Q: The target is a type II toxin-antitoxin system RelE/ParE family toxin from Ottowia.
Target sequence: MEASLLMRTSTDTVKPKKELKFCCDAARDELMSLPVDIRKAFGEQFRRVQWGQLPDRVEWFETVGPKVLQMGVRDAHSWYRAMYIQSYPEAIYALHFFQKKTNQTPQRNIDIARKRLSDLNAERTKGRK
Starting binder, the first parent: NEEIEDVRELMELNRRVYNKYAEYIVEDAEELLEEVEESGPENAEELKEEIREEAADEMIKYQKKTQKIMKKLEKRLKELEEEEEQ

Structure prediction before any mutation:
């Protein structure tokens, strides 16, 4: 009885599984272009985020936006990154996937993610007329 | 106030992100130290010291990053709380 009560309660179970969305078709296409093992690794990481956990190599990437995070996965030769948002209430949004060829994120990736974030936020507010 | 709640959630997320990344820095360094110990190279002690120094440097760098984010969030929270009092 007491063990059953302890298993029923918890702030640890307060949040349901969040939906994962791509902010646009181009973001989905980027993921699909990556090596199959990398695609599987990102899938595993995003499943963690859907259940309220944090992915590997998570860090803030405020250069793109104040709520933007970045995660990382790797194979034997390369690091790959995903920029995403998990703090919006309706869903997790994947913004941009890319191979990291240096320790710094190239400006091109920042520009792509910023444009997609702007478009996403515009779409999120479309119903306000 | 919903904006105040949003900022507090971001502050908690920032703490969680910091803790997770700090843990990863330590785990990466421990893995590299174990590899050097297992391989037993002639310069093992020099390699171990370099690994520790790089981990410490990365920890300091990331701590500064998360502190900057926290200060921005704290400033925003204070502004929102002052607006609420008016």
Every structure and every binding outcome discussed here is computed; none has been measured. The first variant is p.Val17Ala + p.Tyr24Arg + p.Ala55Glu, with the first two mutations on the binder's helix 1 and the third on helix 2. How does it fare?

A: Predicted affinity falls sharply, and the parent stays as it is. In the parent, binder Val17 nestles against target Leu54, Val58, Glu59, Trp60 and Leu69, while binder Tyr24 lies against target Arg57. Ala55 has no steady contact. The variant has no reliably modelled position, so its new contacts can't be read. Alanine's smaller side chain probably gives up nonpolar contact at position 17, but the three mutations aren't separated.

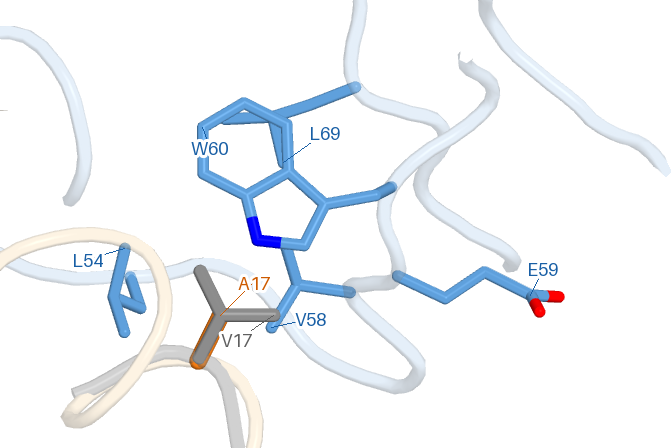
Close-up of p.Val17Ala, with the variant laid onto the earlier design's pose: old side chain gray, new one orange, and target Leu54, Val58, Glu59, Trp60 and Leu69 blue. Each close-up shows one of several predicted models, with close polar atoms joined by dashes; the text counts only contacts that most of the models share.

Q: Next comes p.Leu10Ile + p.Lys72Asn, one mutation on each helix. What does the pair do?

A: It underperforms the parent in silico. Ile10 keeps Leu10's contact with target Lys67 and adds target Ser87, so little is lost there. On helix 2, Lys72 forms a salt bridge with target Glu62, and Asn72 touches nothing steadily. Binder Leu13 also loses its contact with target Gln86. Asparagine carries no charge to pair with Glu62, which is a likely part of the cost.

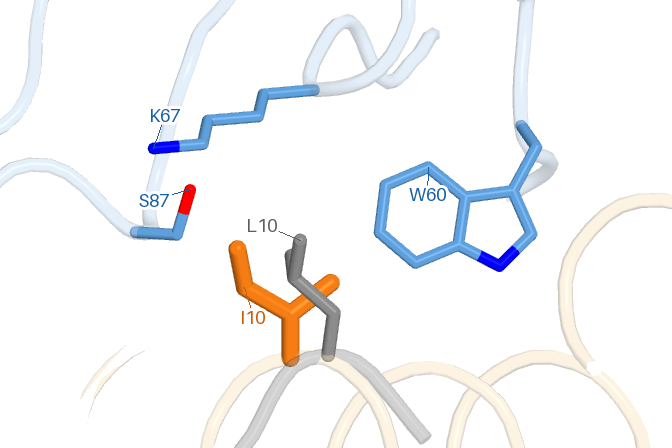
Close-up of p.Leu10Ile beside target Trp60, Lys67 and Ser87.

Q: Position 72 appears again in p.Tyr24Val + p.Lys72Arg. What happens with this pair?

A: The modelled interaction gets stronger, and this variant becomes the parent, carrying Val24 and Arg72 forward. Val24 still rests against target Arg57, as Tyr24 does. Arg72 keeps the salt bridge with target Glu62, as expected when one positive side chain replaces another. Elsewhere, binder Lys20 loses its contact with target Leu54. These contacts don't explain the gain, and the pair doesn't show which mutation matters.

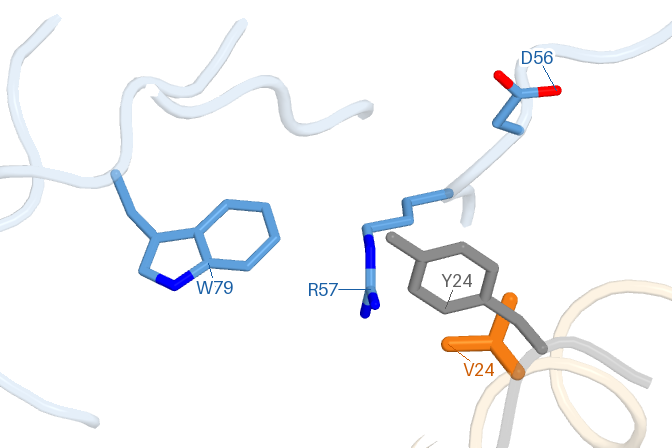
Close-up of p.Tyr24Val beside target Asp56, Arg57 and Trp79.

Q: On that parent, what do p.Leu10Met + p.Asp28Glu on helix 1 and p.Arg72Leu on helix 2 do together?

A: Predicted affinity falls, so the parent is unchanged. Met10 gains ground, resting on target Trp60 and Ser87 where Leu10 only grazes Lys67 and Ser87. Glu28 keeps Asp28's salt bridge with target Arg57 and packs against it too. Leu72, however, has no steady contact in place of Arg72's salt bridge with target Glu62. Binder Lys65 picks up a salt bridge with Glu62, while binder Ile69 loses its contact there. Uncharged leucine can't replace arginine's ionic pairing, which may outweigh the gains.

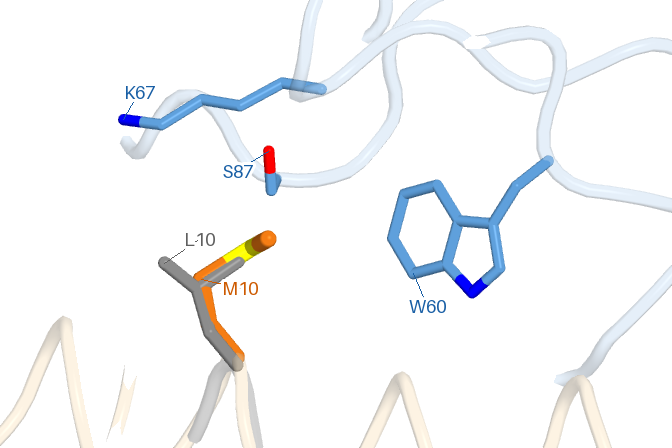
Close-up of p.Leu10Met beside target Trp60, Lys67 and Ser87.

Q: The next variant is p.Lys20Arg on helix 1 with p.Lys68Arg + p.Arg76Glu on helix 2. How does it compare?

A: It outperforms the parent in silico and replaces it, so Arg20, Arg68 and Glu76 are carried forward. Lys20 lies against target Asp56 and Val58. Arg20 concentrates on Asp56, with a salt bridge, packing and a hydrogen bond to its backbone. Arg68 forms a salt bridge with target Glu62, where Lys68 has no steady contact. Position 76 is without one before and after. Binder Lys65 also gains a salt bridge with target Glu59. The added pairing of opposite charges plausibly helps, though no single mutation can claim the gain.

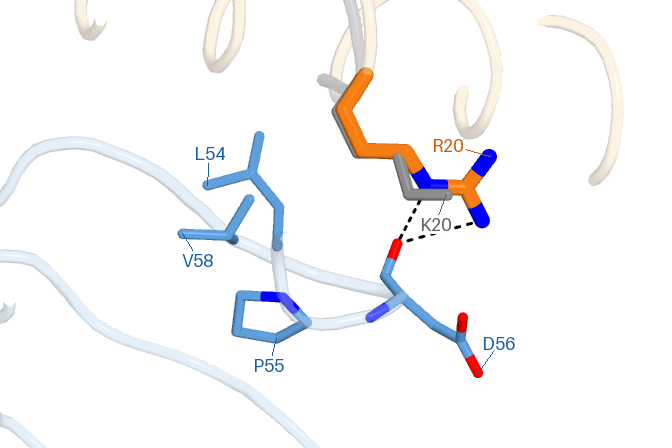
Close-up of p.Lys20Arg beside target Leu54, Pro55, Asp56 and Val58.

Q: What follows from p.Val17Ala + p.Lys65Pro + p.Arg72Leu?

A: Predicted affinity drops steeply, and the parent remains. Before the change, Val17 covers target Leu54, Glu59, Trp60 and Leu69. Lys65 pairs with target Glu59, packs on Trp60 and hydrogen-bonds to that residue's backbone, while Arg72 pairs with target Glu62. The variant can't be placed with confidence, so the fate of each contact is unknown. Replacing both Lys65 and Arg72 removes positive charge facing target glutamates, a probable contributor that can't be separated from the change at position 17.

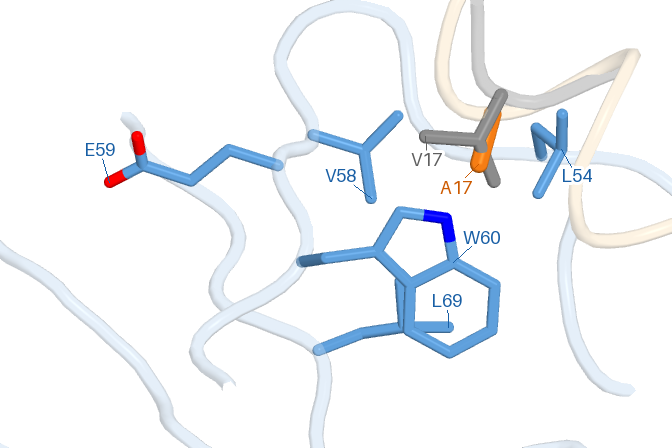
Close-up of p.Val17Ala beside target Leu54, Val58, Glu59, Trp60 and Leu69.

Q: Now p.Arg20Lys + p.Val24Tyr + p.Arg68Lys, which puts the starting residues back at three positions. Where does that lead?

A: The modelled interaction gets weaker, and the parent keeps its arginines and Val24. Lys20 loses the contacts with target Asp56, leaning on Leu54 and Val58 instead and sitting near target Arg48, which has the same charge. Tyr24 does gain a hydrogen bond to Asp56 and packs on both Asp56 and Arg57. Lys68 gives up the salt bridge with target Glu62, and binder Asn14 no longer packs on target Trp60. The lost ionic pairing likely counts for more than the tyrosine's new contacts.

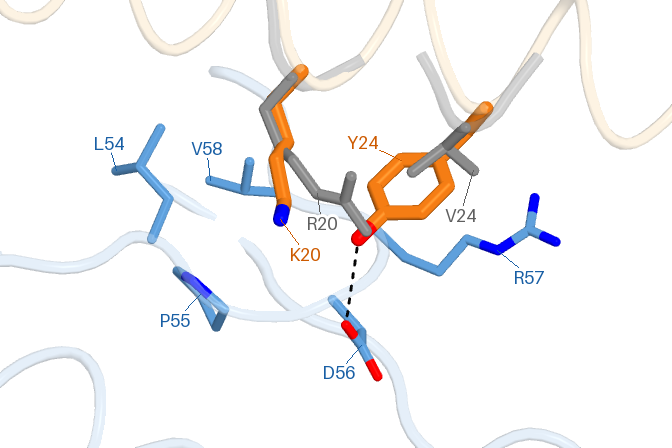
Close-up of p.Arg20Lys and p.Val24Tyr beside target Leu54, Pro55, Asp56, Arg57 and Val58.

Q: A single mutation on helix 1 is next, p.Tyr21Arg. What does it do?

A: Predicted affinity rises, and Arg21 joins the parent. Because the mutation stands alone, the predicted gain belongs to it. The contacts don't explain it, though: Tyr21 packs on target Glu59, whereas Arg21 only brushes Val58 and Glu59. Binder Asn14 loses its packing on target Trp60, and binder Lys65 loses its salt bridge with Glu59. A positive charge near acidic Glu59 may be favorable, but no salt bridge is modelled.

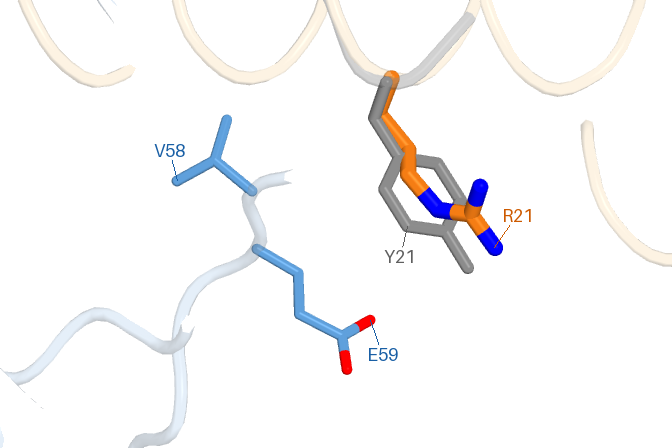
Close-up of p.Tyr21Arg beside target Val58 and Glu59.

Q: What about p.Arg20Glu on helix 1 with p.Tyr62Asn + p.Ile69Val on helix 2?

A: This variant underperforms the parent in silico. Arg20 packs on target Asp56 and Val58 and hydrogen-bonds to the Asp56 backbone; Glu20 keeps only Val58 and sits near Asp56 with a matching negative charge. Tyr62 packs on target Glu59 and hydrogen-bonds to the backbone of target Trp60, while Asn62 has no steady contact. Val69 holds the same contacts as Ile69, with target Trp60 and Glu62. Binder Val17 gains Val58 and Glu59, but binder Arg21 now lies near like-charged target Arg57. Repulsion at position 20 is a reasonable suspect, not an isolated cause.

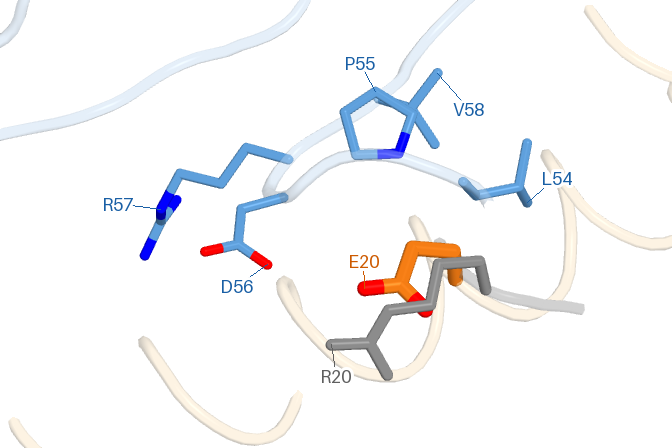
Close-up of p.Arg20Glu beside target Leu54, Pro55, Asp56, Arg57 and Val58.

Q: Nearer the start of helix 1, p.Asp6Met is tried alone. Does it change anything?

A: Predicted affinity stays about the same, and Asp6 remains in the parent. Asp6 has no steady contact with the target. Met6 lightly grazes target Lys67, Ser87 and Pro89, and binder Leu10 gains a contact with Ser87. Such slight nonpolar contact probably adds little.

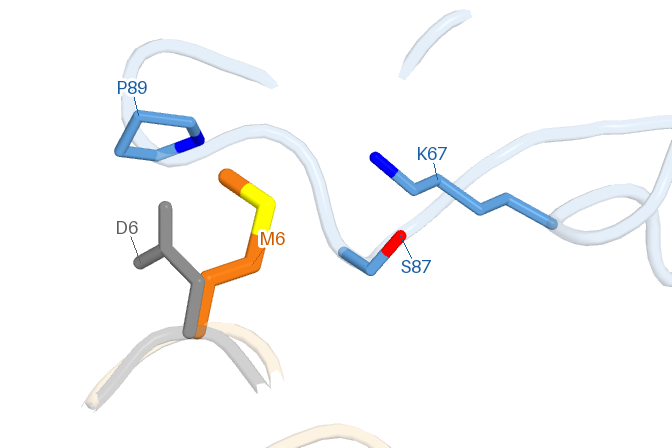
Close-up of p.Asp6Met beside target Lys67, Ser87 and Pro89.

Q: The same mutation returns with a partner on helix 2, as p.Asp6Met + p.Glu54Asn. What is the result?

A: Again there is no clear shift in predicted affinity, so neither mutation is carried forward. Met6 makes the same faint contacts with target Lys67, Ser87 and Pro89, and binder Leu10 again reaches Ser87. Position 54 has no steady target contact with either residue, which fits the lack of effect.

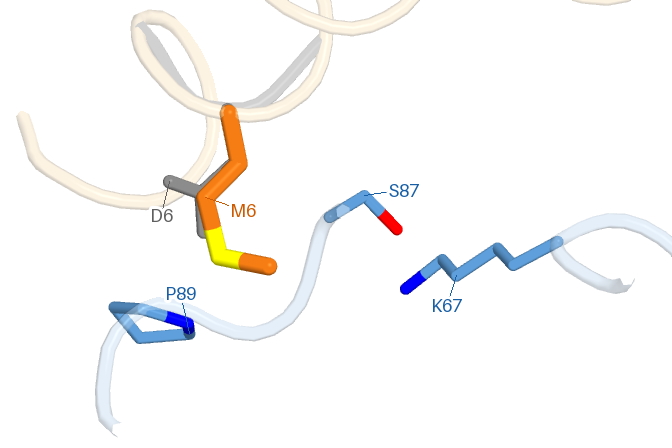
Close-up of p.Asp6Met, from the variant that also carries p.Glu54Asn, beside target Lys67, Ser87 and Pro89.

Q: Back in the middle of helix 1, how does p.Asn14Phe + p.Val17Ile perform?

A: The modelled interaction weakens greatly, and the parent stands. Asn14 hydrogen-bonds to target Trp60; Phe14 packs on that tryptophan instead. Val17 contacts target Leu54 and Trp60, whereas Ile17 contacts Leu54, Val58 and Leu69. Binder Arg20 gains a salt bridge with target Asp56, but binder Leu13 loses Trp60 and binder Ile69 loses Glu62. Phenylalanine's nonpolar side chain can't supply the hydrogen bond, a plausible part of the loss, though the bulkier residue at 17 is not ruled out.

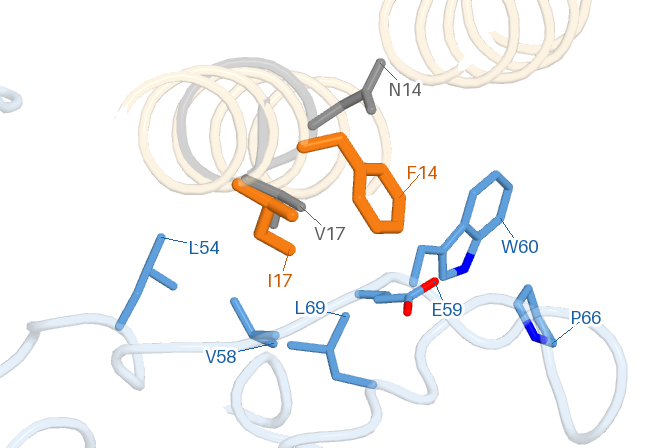
Close-up of p.Asn14Phe and p.Val17Ile, with the old binder laid onto the new pose, beside target Leu54, Val58, Glu59, Trp60, Pro66 and Leu69.

Q: What happens with p.Leu13Ile + p.Arg20Asp + p.Arg72His?

A: Predicted affinity falls by a large margin, leaving the parent in place. In the parent, Leu13 packs on target Trp60 and Gln86, Arg20 engages target Asp56 and Val58, and Arg72 pairs with target Glu62. The model gives the variant no trustworthy placement, so the replacements' contacts are unknown. Aspartate at 20 would bring negative charge toward Asp56, a likely handicap, but the other mutations may share the blame.

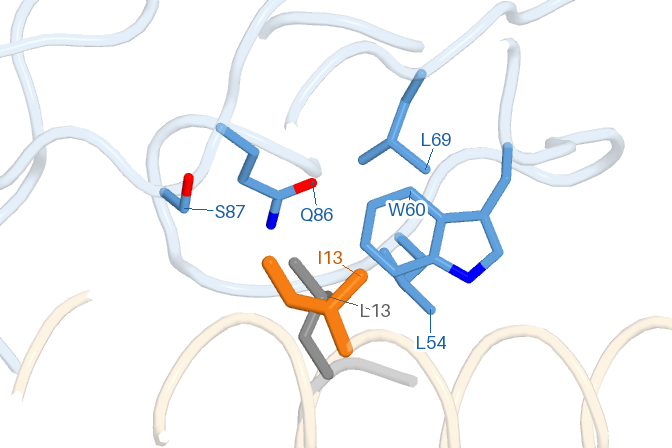
Close-up of p.Leu13Ile beside target Leu54, Trp60, Leu69, Gln86 and Ser87.

Q: And p.Asn14Met + p.Arg21Glu on helix 1 with p.Arg68Tyr on helix 2?

A: It falls far behind the parent in silico. Met14 packs on target Trp60 but loses Asn14's hydrogen bond to it. Glu21 sits near target Glu59, negative beside negative, where Arg21 makes light contact. Tyr68 finds no steady partner, so Arg68's salt bridge with target Glu62 disappears. Binder Val17 gains Glu59, yet binder Arg20 stops packing on Asp56 and binder Tyr62 stops packing on Glu59. Poorer charge matching at 21 and 68 probably contributes, in shares that can't be told apart.

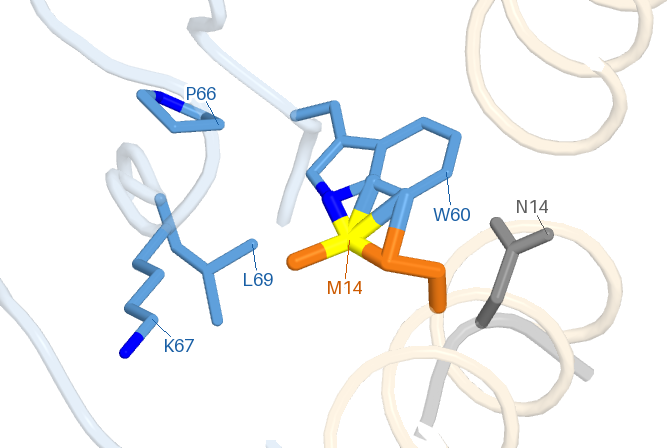
Close-up of p.Asn14Met beside target Trp60, Pro66, Lys67 and Leu69.

Q: Next is p.Val17Leu + p.Asp28Val on helix 1 with p.Tyr62Val on helix 2. What is its effect?

A: Predicted affinity plunges, and none of the three is kept. The parent's Val17 packs on target Leu54 and Trp60, Asp28 forms a salt bridge with target Arg57, and Tyr62 packs on Glu59 and hydrogen-bonds to the Trp60 backbone. The variant's pose is too uncertain to show what replaces them. Valine at 28 has no charge to offer Arg57, one likely weakness among the three changes.

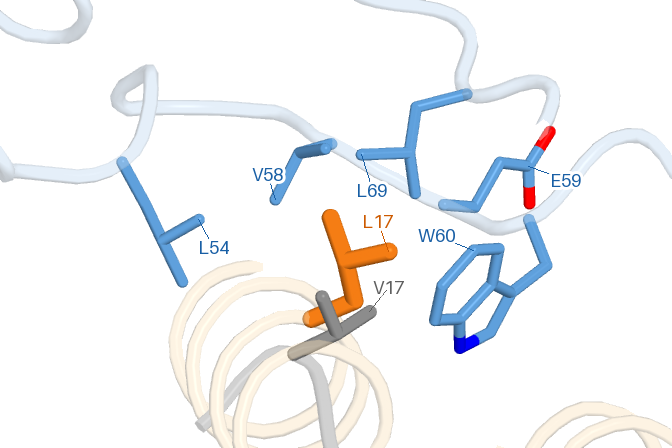
Close-up of p.Val17Leu, with the variant laid onto the earlier design's pose, beside target Leu54, Val58, Glu59, Trp60 and Leu69.

Q: How does p.Val17Tyr + p.Arg20Lys turn out?

A: The modelled interaction becomes much weaker, and the parent is retained. Val17 sits against target Leu54 and Trp60, and Arg20 packs on target Asp56 and Val58 while hydrogen-bonding to the Asp56 backbone. No dependable pose emerges for the variant, so its contacts stay unknown. Tyrosine is much larger than valine and may not fit the same space, but the change at 20 comes with it.

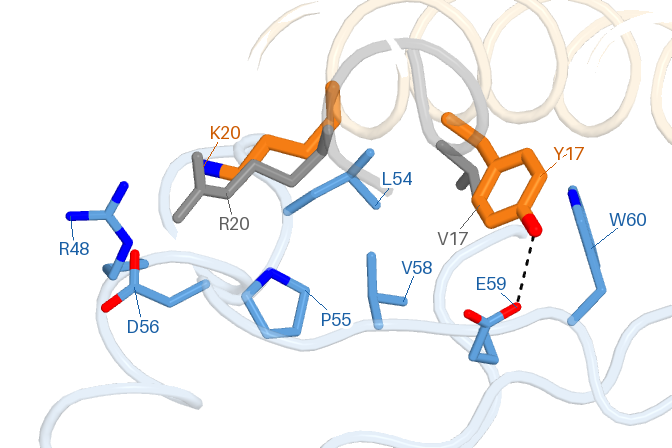
Close-up of p.Val17Tyr and p.Arg20Lys beside target Arg48, Leu54, Pro55, Asp56, Val58, Glu59 and Trp60.

Q: Which design is the overall best, and how does it compare with the start?

A: It is the parent that gained p.Tyr21Arg. Relative to the start it carries p.Lys20Arg + p.Tyr21Arg + p.Tyr24Val + p.Lys68Arg + p.Lys72Arg + p.Arg76Glu, and its predicted affinity is far higher.
Final binder: NEEIEDVRELMELNRRVYNRRAEVIVEDAEELLEEVEESGPENAEELKEEIREEAADEMIKYQKKTQRIMKRLEKELKELEEEEEQ

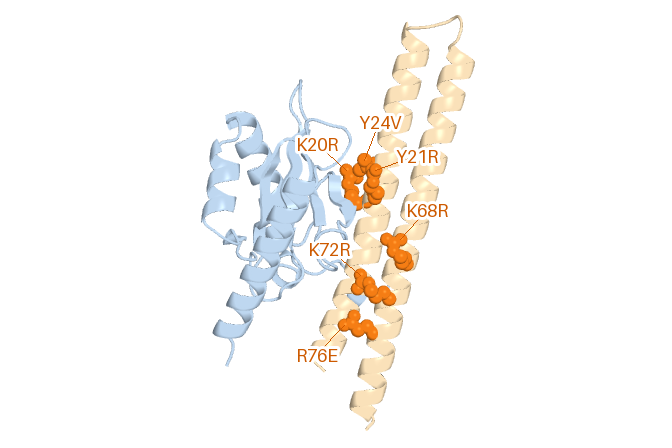
The whole final complex, with the target pale blue, the binder pale orange, and the side chains that differ from the start shown as orange spheres.

Q: What, then, does this target want from a binder?

A: The predictions favor two helices that surround target Trp60 and match the charges beside it. On helix 1, they favor a compact nonpolar residue at 17: every variant with alanine, isoleucine, leucine or tyrosine there falls sharply, though always alongside other mutations. Leu13 adds nonpolar contact with Trp60, and Asn14 offers a polar one; phenylalanine and methionine at 14 both appear in much weaker variants.

Charge matters around that core. Arginine looks best at 20, facing Asp56, while lysine, glutamate and aspartate there all occur in weaker variants. Arginine at 21 has the clearest support, since it is tested alone, even if its contacts don't show why. An acidic residue at 28 suits target Arg57. On helix 2, arginines at 68 and 72 pair with Glu62, and Lys65 and Tyr62 both hold the Trp60 backbone.

The predictions advise against negative charge facing Asp56 or Glu59, uncharged residues opposite Glu62, and changes in size at 17. Position 6 appears tolerant, with little to gain. Most of the other lessons come from combined mutations, so they are leads to test one at a time.